Binder variants against a bacterial EVE domain protein

Target sequence: MKHWLFKTEPDVFSIDDLYKAPSRIAPWEGVRNYQARNFLRDSIQKGDLILFYHSRINPLSIVGIAEVAKPGYPDHFAFDPSHKYFDPKSKPENPTWYMVDIKFKKSFPNLLRRKK

Starting minibinder sequence: EEEDDDLQDISGDKKVVEPFEATEKDKKRRFSKSQIKLLEDALSAAKIDLAEIQEMIDEEPSDELEEDYSELNEFANLISEKLKLIYAVVKANQ

Backbone model:
Amino acid sequence: MKHWLFKTEPDVFSIDDLYKAPSRIAPWEGVRNYQARNFLRDSIQKGDLILFYHSRINPLSIVGIAEVAKPGYPDHFAFDPSHKYFDPKSKPENPTWYMVDIKFKKSFPNLLRRKK
Amino acid sequence: EEEDDDLQDISGDKKVVEPFEATEKDKKRRFSKSQIKLLEDALSAAKIDLAEIQEMIDEEPSDELEEDYSELNEFANLISEKLKLIYAVVKANQ
């Protein structure tokens, strides 16, 4: 079991979006860096733990923990010309980009709302 | 581009993926000032969050809060150890 930092912004994909997903499992698509793609394609495994980090949230940047539900597979949004993550160089027969599925484990903002 | 293992662009809304466990590949990796800053900021944020969770435990202890503290503390320890490796790699490459 390995531990990973996943950084994104809440306007892109938040821990709350993950909590609300069916079965609390969602794809984590749109990685467009080769080093990060290689980690998703070659190294990450089902059951690995993920620390969710949002770099532009003041005051709480660490928002929760997720678990890898499905290891690296082609990011099909890269093939869709109408999608924000489209990449015309990525082809289904030779995909450039990869994604994983992640499962909600816990959210720290919910725990810090003590009045609930 | 698949030509090289480029350093991750951590700016703006870019998605970043970084393993916390040290690997043999890490000893040969280059780490940008921005990647180091990201991990340093994450460690600082984890320490702040741990202090907040401790205050909540002090006010109303629960098994859930104790587990949250334990899990986040484990990540904080991993970030700290990752940074120690990175600092050693950077120093060795100077």
């Amino acid at each position: 079991m390995k531990h990973w930092l996943f950084k994104t912004e809440p306007d892109v994909f938040s821990i709350d979006d993950l909590y609300k997903a069916p079965s609390r499992i969602a794809p984590w698509e749109g990685v467009r860096n080769y080093q990060a793609r290689n980690f998703l394609r070659d190294s990450i495994q089902k059951g690995d733990l993920i620390l969710f980090y949002h770099s532009r949230i003041n005051p709480l940047s660490i928002v929760g923990i997720a678990e890898v539900a499905k290891p690296g597979y082609p990011d099909h949004f890269a093939f869709d010309p109408s999608h924000k993550y489209f990449d015309p160089k990525s082809k289904p027969e030779n995909p450039t980009w990869y994604m994983v599925d992640i499962k909600f484990k816990k959210s720290f903002p919910n725990l810090l709302r003590r009045k609930k | 581009e698949e030509e090289d293992d480029d350093l991750q662009d951590i700016s703006g809304d870019k998605k970043v993926v970084e393993p916390f466990e040290a690997t043999e590949k890490d000893k040969k990796r280059r780490f940008s000032k921005s990647q180091i800053k990201l991990l340093e900021d994450a460690l600082s944020a984890a320490k702040i969050d741990l202090a907040e969770i401790q205050e909540m435990i002090d006010e109303e202890p629960s098994d859930e809060l104790e587990e949250d503290y334990s899990e986040l503390n484990e990540f904080a320890n991993l970030i700290s150890e990752k940074l120690k490796l990175i600092y050693a790699v950077v120093k060795a490459n100077q």

All structures and outcomes here are computed predictions, and none has been tested by experiment.

1. Relative to the starting design, L7F + D49S is predicted to bind about the same. In a binder loop, L7 makes a backbone hydrogen bond to target N33, which F7 only grazes. In binder helix 2, D49 brushes target L60 and I62, and S49 brushes only L60. Binder I48 gains contact with target P59, while binder Q8 loses its hydrogen bond to target Q35. These changes may be minor or may offset each other, and neither mutation is kept.

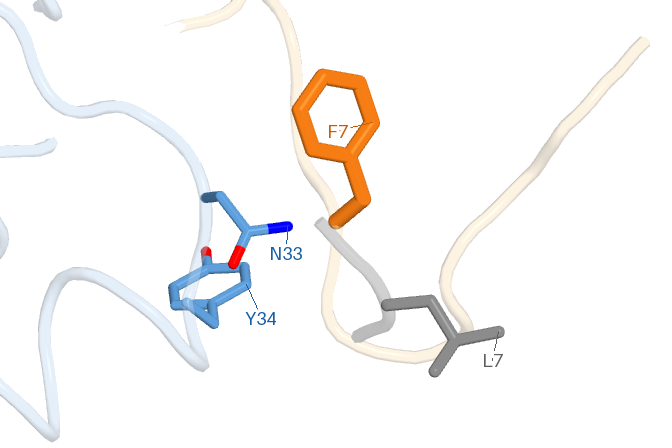
L7F near target N33 and Y34, with the old binder overlaid on the new pose, the old side chain gray, the new one orange and target residues blue. Each close-up shows one of several predicted models, with close polar atoms joined by dashes; the discussion ignores those that don't recur across predictions.

2. Per the model, E21R + E64R probably impairs recognition of the target severely. Binder loop residue E21 lies against target K2 and H3 and hydrogen bonds to H3, including its backbone. E64, in helix 3, has no lasting contact. The mutant cannot be placed reliably, so its contacts are unknown. Arginine beside target K2 could be repelled, but neither mutation can be blamed separately. Both are dropped.

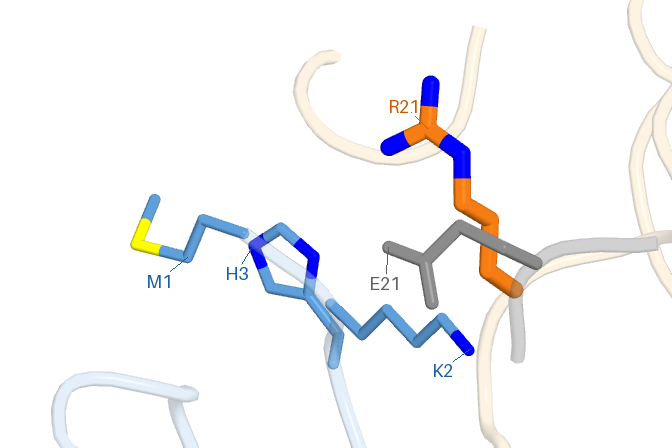
E21R with target M1, K2 and H3.

3. Our model estimates that E1N makes little difference to binding. Neither glutamate nor asparagine at the binder's N-terminus holds a steady contact with the target, which probably explains why the charge is dispensable. The starting design stays in place.

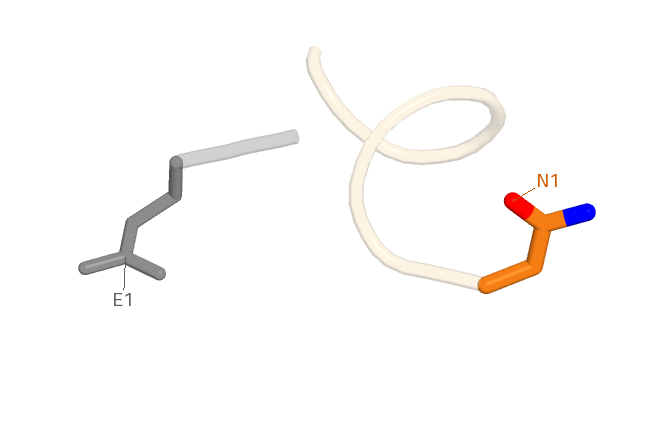
E1N, with the old binder overlaid on the new pose and no target residue near enough to draw.

4. On a quick pass, D49K seems to help predicted binding. Where the helix 2 aspartate only skims target L60 and I62, lysine rests against target F108 and hydrogen bonds to the backbone of P109. Its length probably matters, offering a hydrocarbon stem to the ring and an amine to a backbone carbonyl. Binder D13 and K14 also gain backbone hydrogen bonds to target K7 and T8, although binder L7 and Q8 lose bonds to target N33 and Q35. This candidate becomes the best design so far.

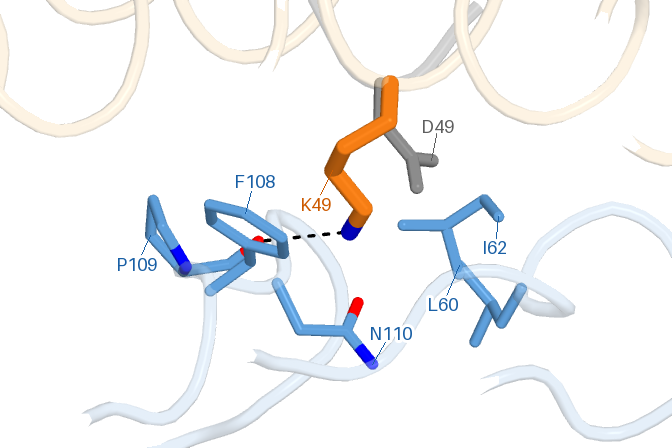
D49K with target L60, I62, F108, P109 and N110.

5. Relative to the best design so far, E52D is expected to bind about the same. This helix 2 position touches target L111 with either acid, so the contact apparently does not need glutamate's extra length. E52 is retained.

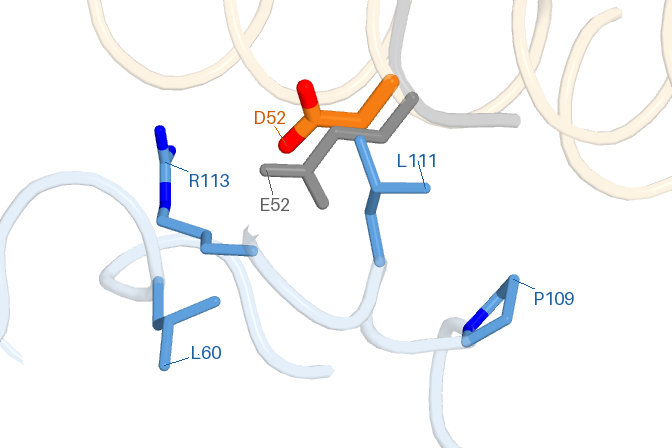
E52D with target L60, P109, L111 and R113.

6. Per the model, F20N probably impairs recognition of the target. Just after binder strand 1, F20 pairs backbone to backbone with target H3 and nestles among H3, W4, L5 and L51. Asparagine still hydrogen bonds to the H3 backbone, but the packing disappears and the pose shifts, rearranging contacts at binder K14 and K15. A small polar side chain seems poorly suited to this largely hydrophobic patch. The mutation is dropped.

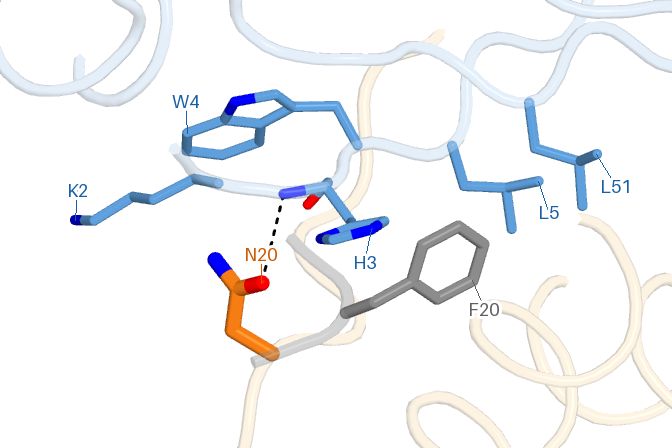
F20N with target K2, H3, W4, L5 and L51.

7. Our model estimates that L78P diminishes binding. L78, in binder helix 3, leans on target H3, while proline makes no stable contact. Proline also lacks the amide hydrogen used in helical bonding, so a disturbed helix may add to the cost. L78 stays.

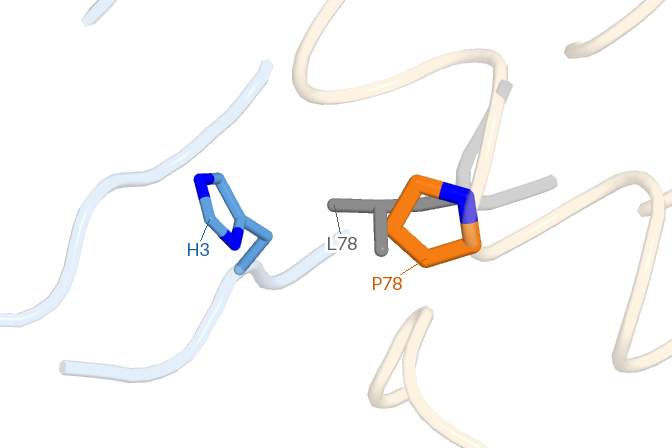
L78P with target H3.

8. At first look, V17M seems neutral for predicted binding. From binder strand 1, valine contacts target W4, F6 and L40. Methionine keeps F6 and L40 and exchanges W4 for W28 and A36. This hydrophobic pocket appears to accept a longer, flexible side chain without rewarding it, and V17 remains.

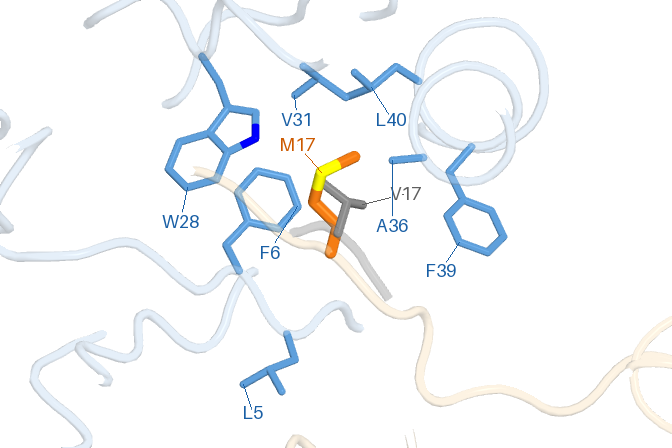
V17M with target L5, F6, W28, V31, A36, F39 and L40.

9. Relative to the best design so far, E1N + V16Y is predicted to bind better. In strand 1, tyrosine preserves valine's backbone pairing and packing with target K7, and extends to target N33 and A36. Binder K14 now pairs with the backbone of target E9, giving up its bond to T8. Position 1 still has no steady contact, and E1N alone is neutral in candidate 3, so the ring's wider reach is the likely source of the gain. Both mutations are carried forward.

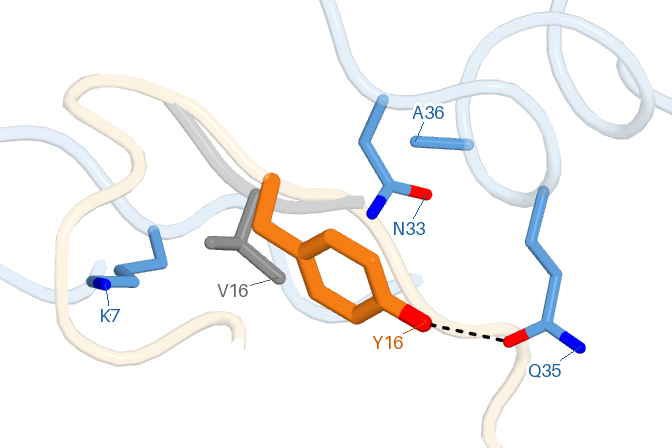
V16Y with target K7, N33, Q35 and A36.

10. Per the model, F20Y + A42V probably weakens recognition of the target. Y20 keeps phenylalanine's contacts with target H3, W4, L5 and L51, and V42 in helix 2 keeps alanine's with target L5 and Y53, so these contacts do not explain the result. Elsewhere, binder V17 trades target A36 and F39 for W4, and binder K49 loses target F108. A hydroxyl in a hydrophobic patch or added bulk at position 42 could disturb the fit, but the effects cannot be separated. Neither mutation is kept.

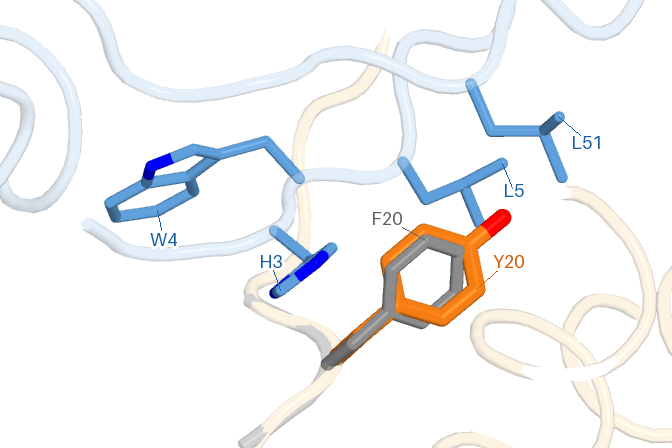
F20Y with target H3, W4, L5 and L51.

11. Our model estimates that K14E leaves binding about the same. In the loop before strand 1, K14 forms a salt bridge and a backbone hydrogen bond with target E9. Glutamate instead forms a salt bridge with target K84 and a hydrogen bond with Y85, while both residues touch target V12. Having partners for either charge nearby may explain why the reversal is tolerated. K14 stays.

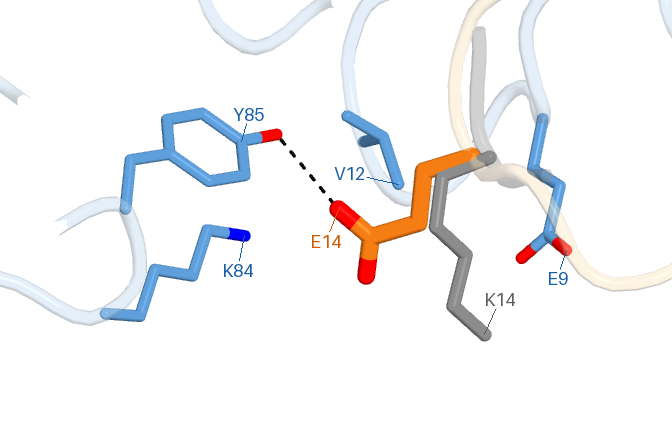
K14E with target E9, V12, K84 and Y85.

12. On a quick pass, V17W + E18F seems to hurt predicted binding. In strand 1, tryptophan reaches target W4 and I44 but gives up W28, and binder R29 loses contact with target F39. F18 keeps glutamate's backbone pairing with target L5 and adds no packing. Tryptophan may crowd a pocket that tolerates methionine, or F18 may leave a hydrophobic ring without a partner. The cause remains open, and both mutations are dropped.

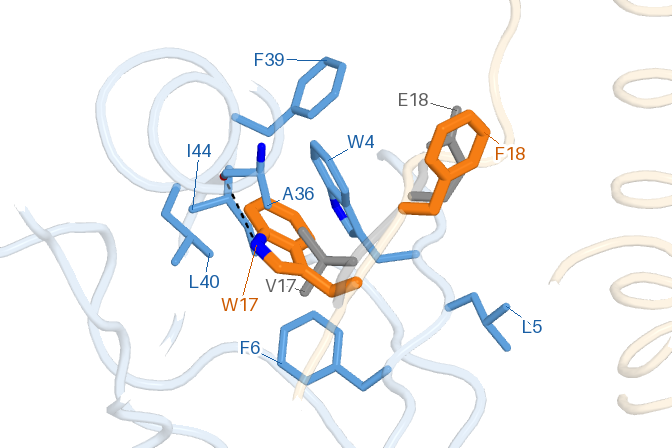
V17W + E18F with target W4, L5, F6, A36, F39, L40 and I44.

13. Relative to the best design so far, K14P is expected to bind about equally well. Proline loses the salt bridge to target E9 but keeps the backbone pairing with it and the contact with V12, and adds a backbone hydrogen bond to target T8. Together with K14E, this suggests that the binder needs no positive charge here. The mutation is not adopted.

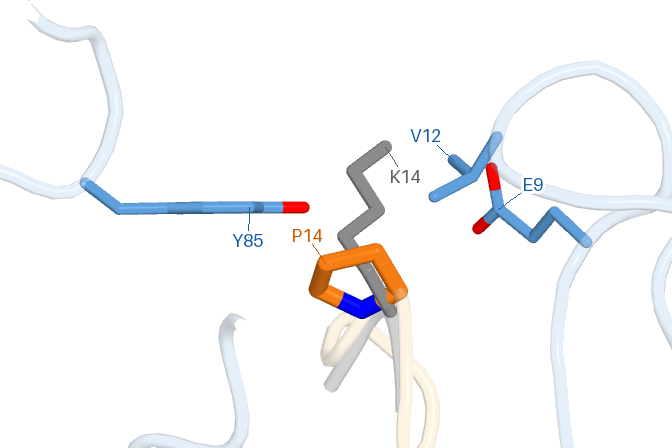
K14P with target E9, V12 and Y85.

14. Per the model, E21Q probably leaves recognition of the target intact. Glutamine reproduces glutamate's contacts with target K2 and H3, including the hydrogen bonds to H3. Shape and hydrogen bonding therefore seem more important here than negative charge, whose loss alone is unlikely to explain candidate 2. E21 is retained.

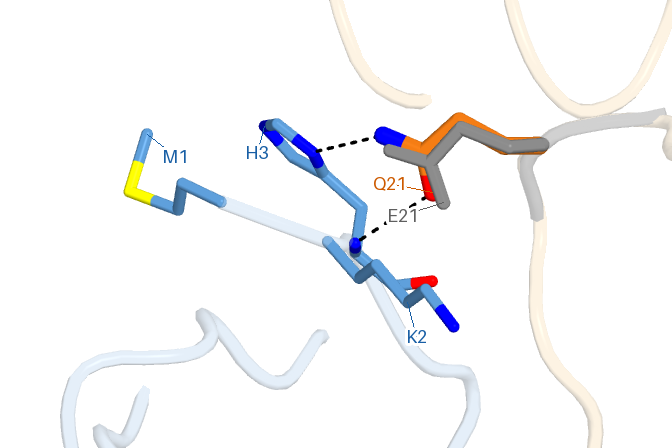
E21Q with target M1, K2 and H3.

15. Our model estimates that S11K + F20L boosts binding. Binder loop residue S11 only grazes target K7 and R56, whereas K11 makes a backbone hydrogen bond to R56. L20 loses phenylalanine's contact with target L51 but preserves the backbone pairing with H3 and the packing against H3, W4 and L5, suggesting that a ring is optional. Binder K15 also gains a salt bridge to target E29, and binder R30 a backbone hydrogen bond to target Q35. Neither mutation is tested alone, so the credit cannot be divided. Both are carried forward.

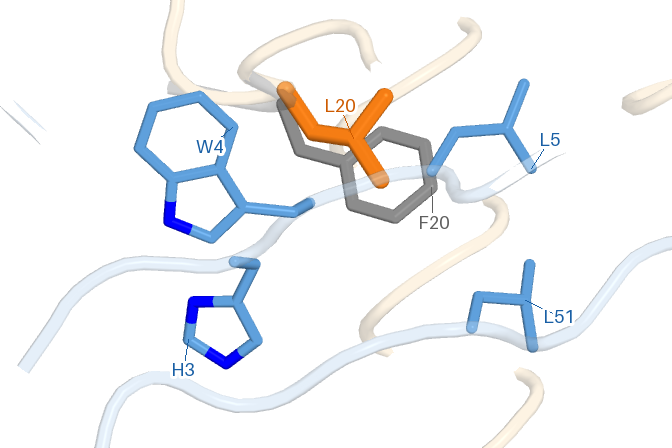
F20L with target H3, W4, L5 and L51.

16. At first look, R29V + F75A seems to reduce predicted binding. Binder loop residue R29 hydrogen bonds to target Q35 and lies against Q35 and F39, while valine scarcely reaches Q35. In helix 3, F75 covers target H3, L49, I50, L51 and I65, of which alanine retains only L51. Both mutations shorten well-engaged side chains, and either could account for the decline. Both are dropped.

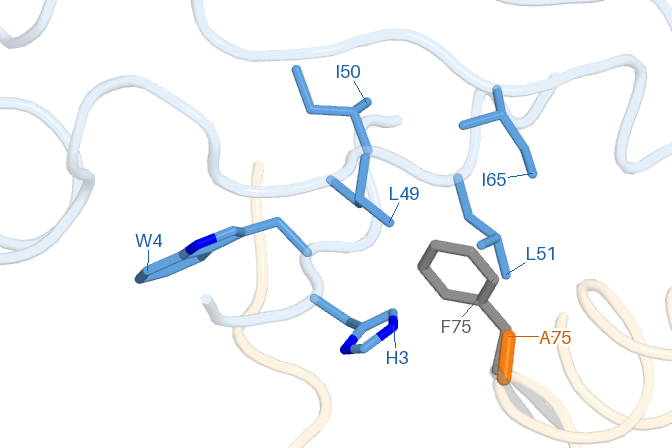
F75A with target H3, W4, L49, I50, L51 and I65.

17. Relative to the best design so far, M56R + E67K is predicted to bind about the same. M56, in helix 2, lies along target P109, N110, L111 and R114, whereas arginine merely brushes L111. Binder I53 also loses target P109. Position 67, in helix 3, only skims target K106 with either charge. The contacts do not explain why the lost packing costs so little. Neither mutation is kept.

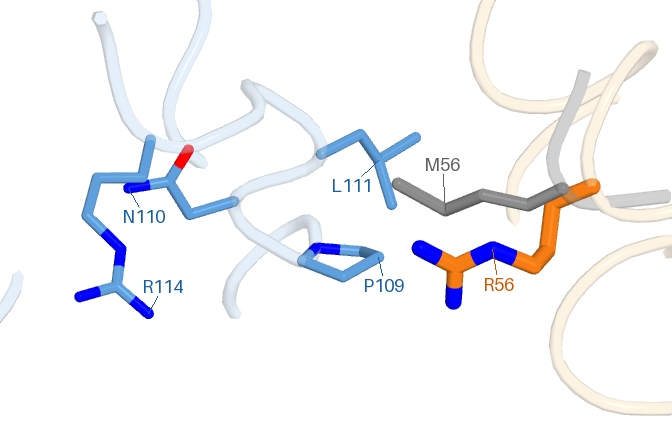
M56R with target P109, N110, L111 and R114.

18. Per the model, E60H probably leaves recognition of the target unchanged. This binder loop glutamate makes only glancing contact with target R114, and histidine has no persistent partner, so there seems little to lose. E60 stays.

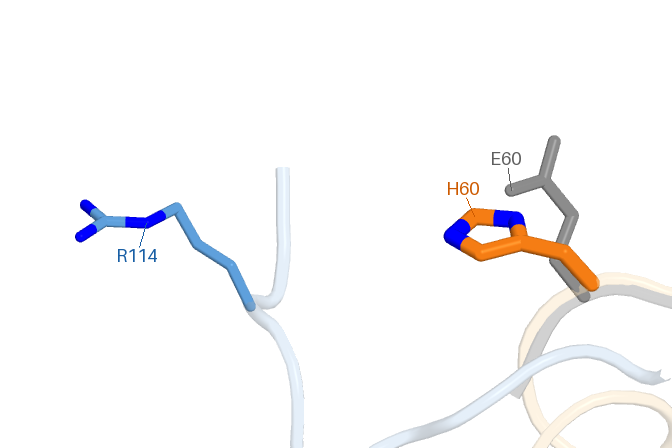
E60H with target R114.

The best design overall is candidate 15, which carries E1N + S11K + V16Y + F20L + D49K. It is predicted to bind far better than the start, and its interface is modelled with confidence.

Final sequence: NEEDDDLQDIKGDKKYVEPLEATEKDKKRRFSKSQIKLLEDALSAAKIKLAEIQEMIDEEPSDELEEDYSELNEFANLISEKLKLIYAVVKANQ

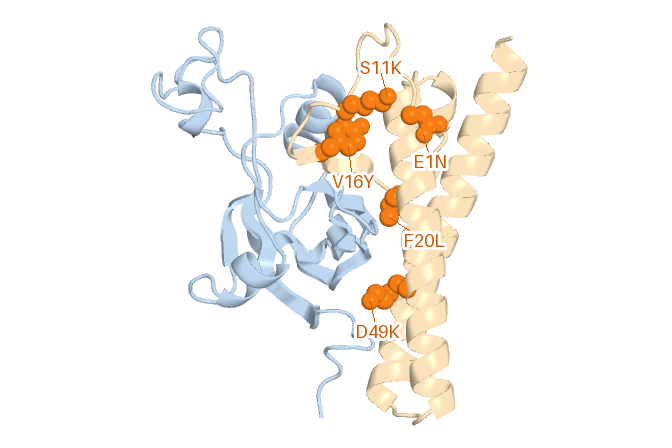
The final complex, with the target pale blue, the binder pale orange and side chains that differ from the start as orange spheres.

The predictions favor a binder whose positions 16, 18 and 20 pair with the backbone of target K7, L5 and H3. Along that stretch, they favor tyrosine at 16 to reach target N33 and A36, a moderate hydrophobic residue such as valine or methionine at 17, and leucine or phenylalanine at 20. Glutamate or glutamine suits position 21, beside target H3. In the binder's helices, they favor lysine at 49 for target F108 and P109, and leucine at 78 for H3. On evidence from paired mutations only, they also support binder K11 near target R56, binder R29 against target Q35 and F39, and binder F75 over the hydrophobic patch around target L51.

The predictions argue against asparagine at binder position 20 and proline at 78. They also disfavor F20Y + A42V, V17W + E18F, R29V + F75A and, most strongly, E21R + E64R. Binder positions 1, 14, 52 and 60 tolerate the substitutions tried.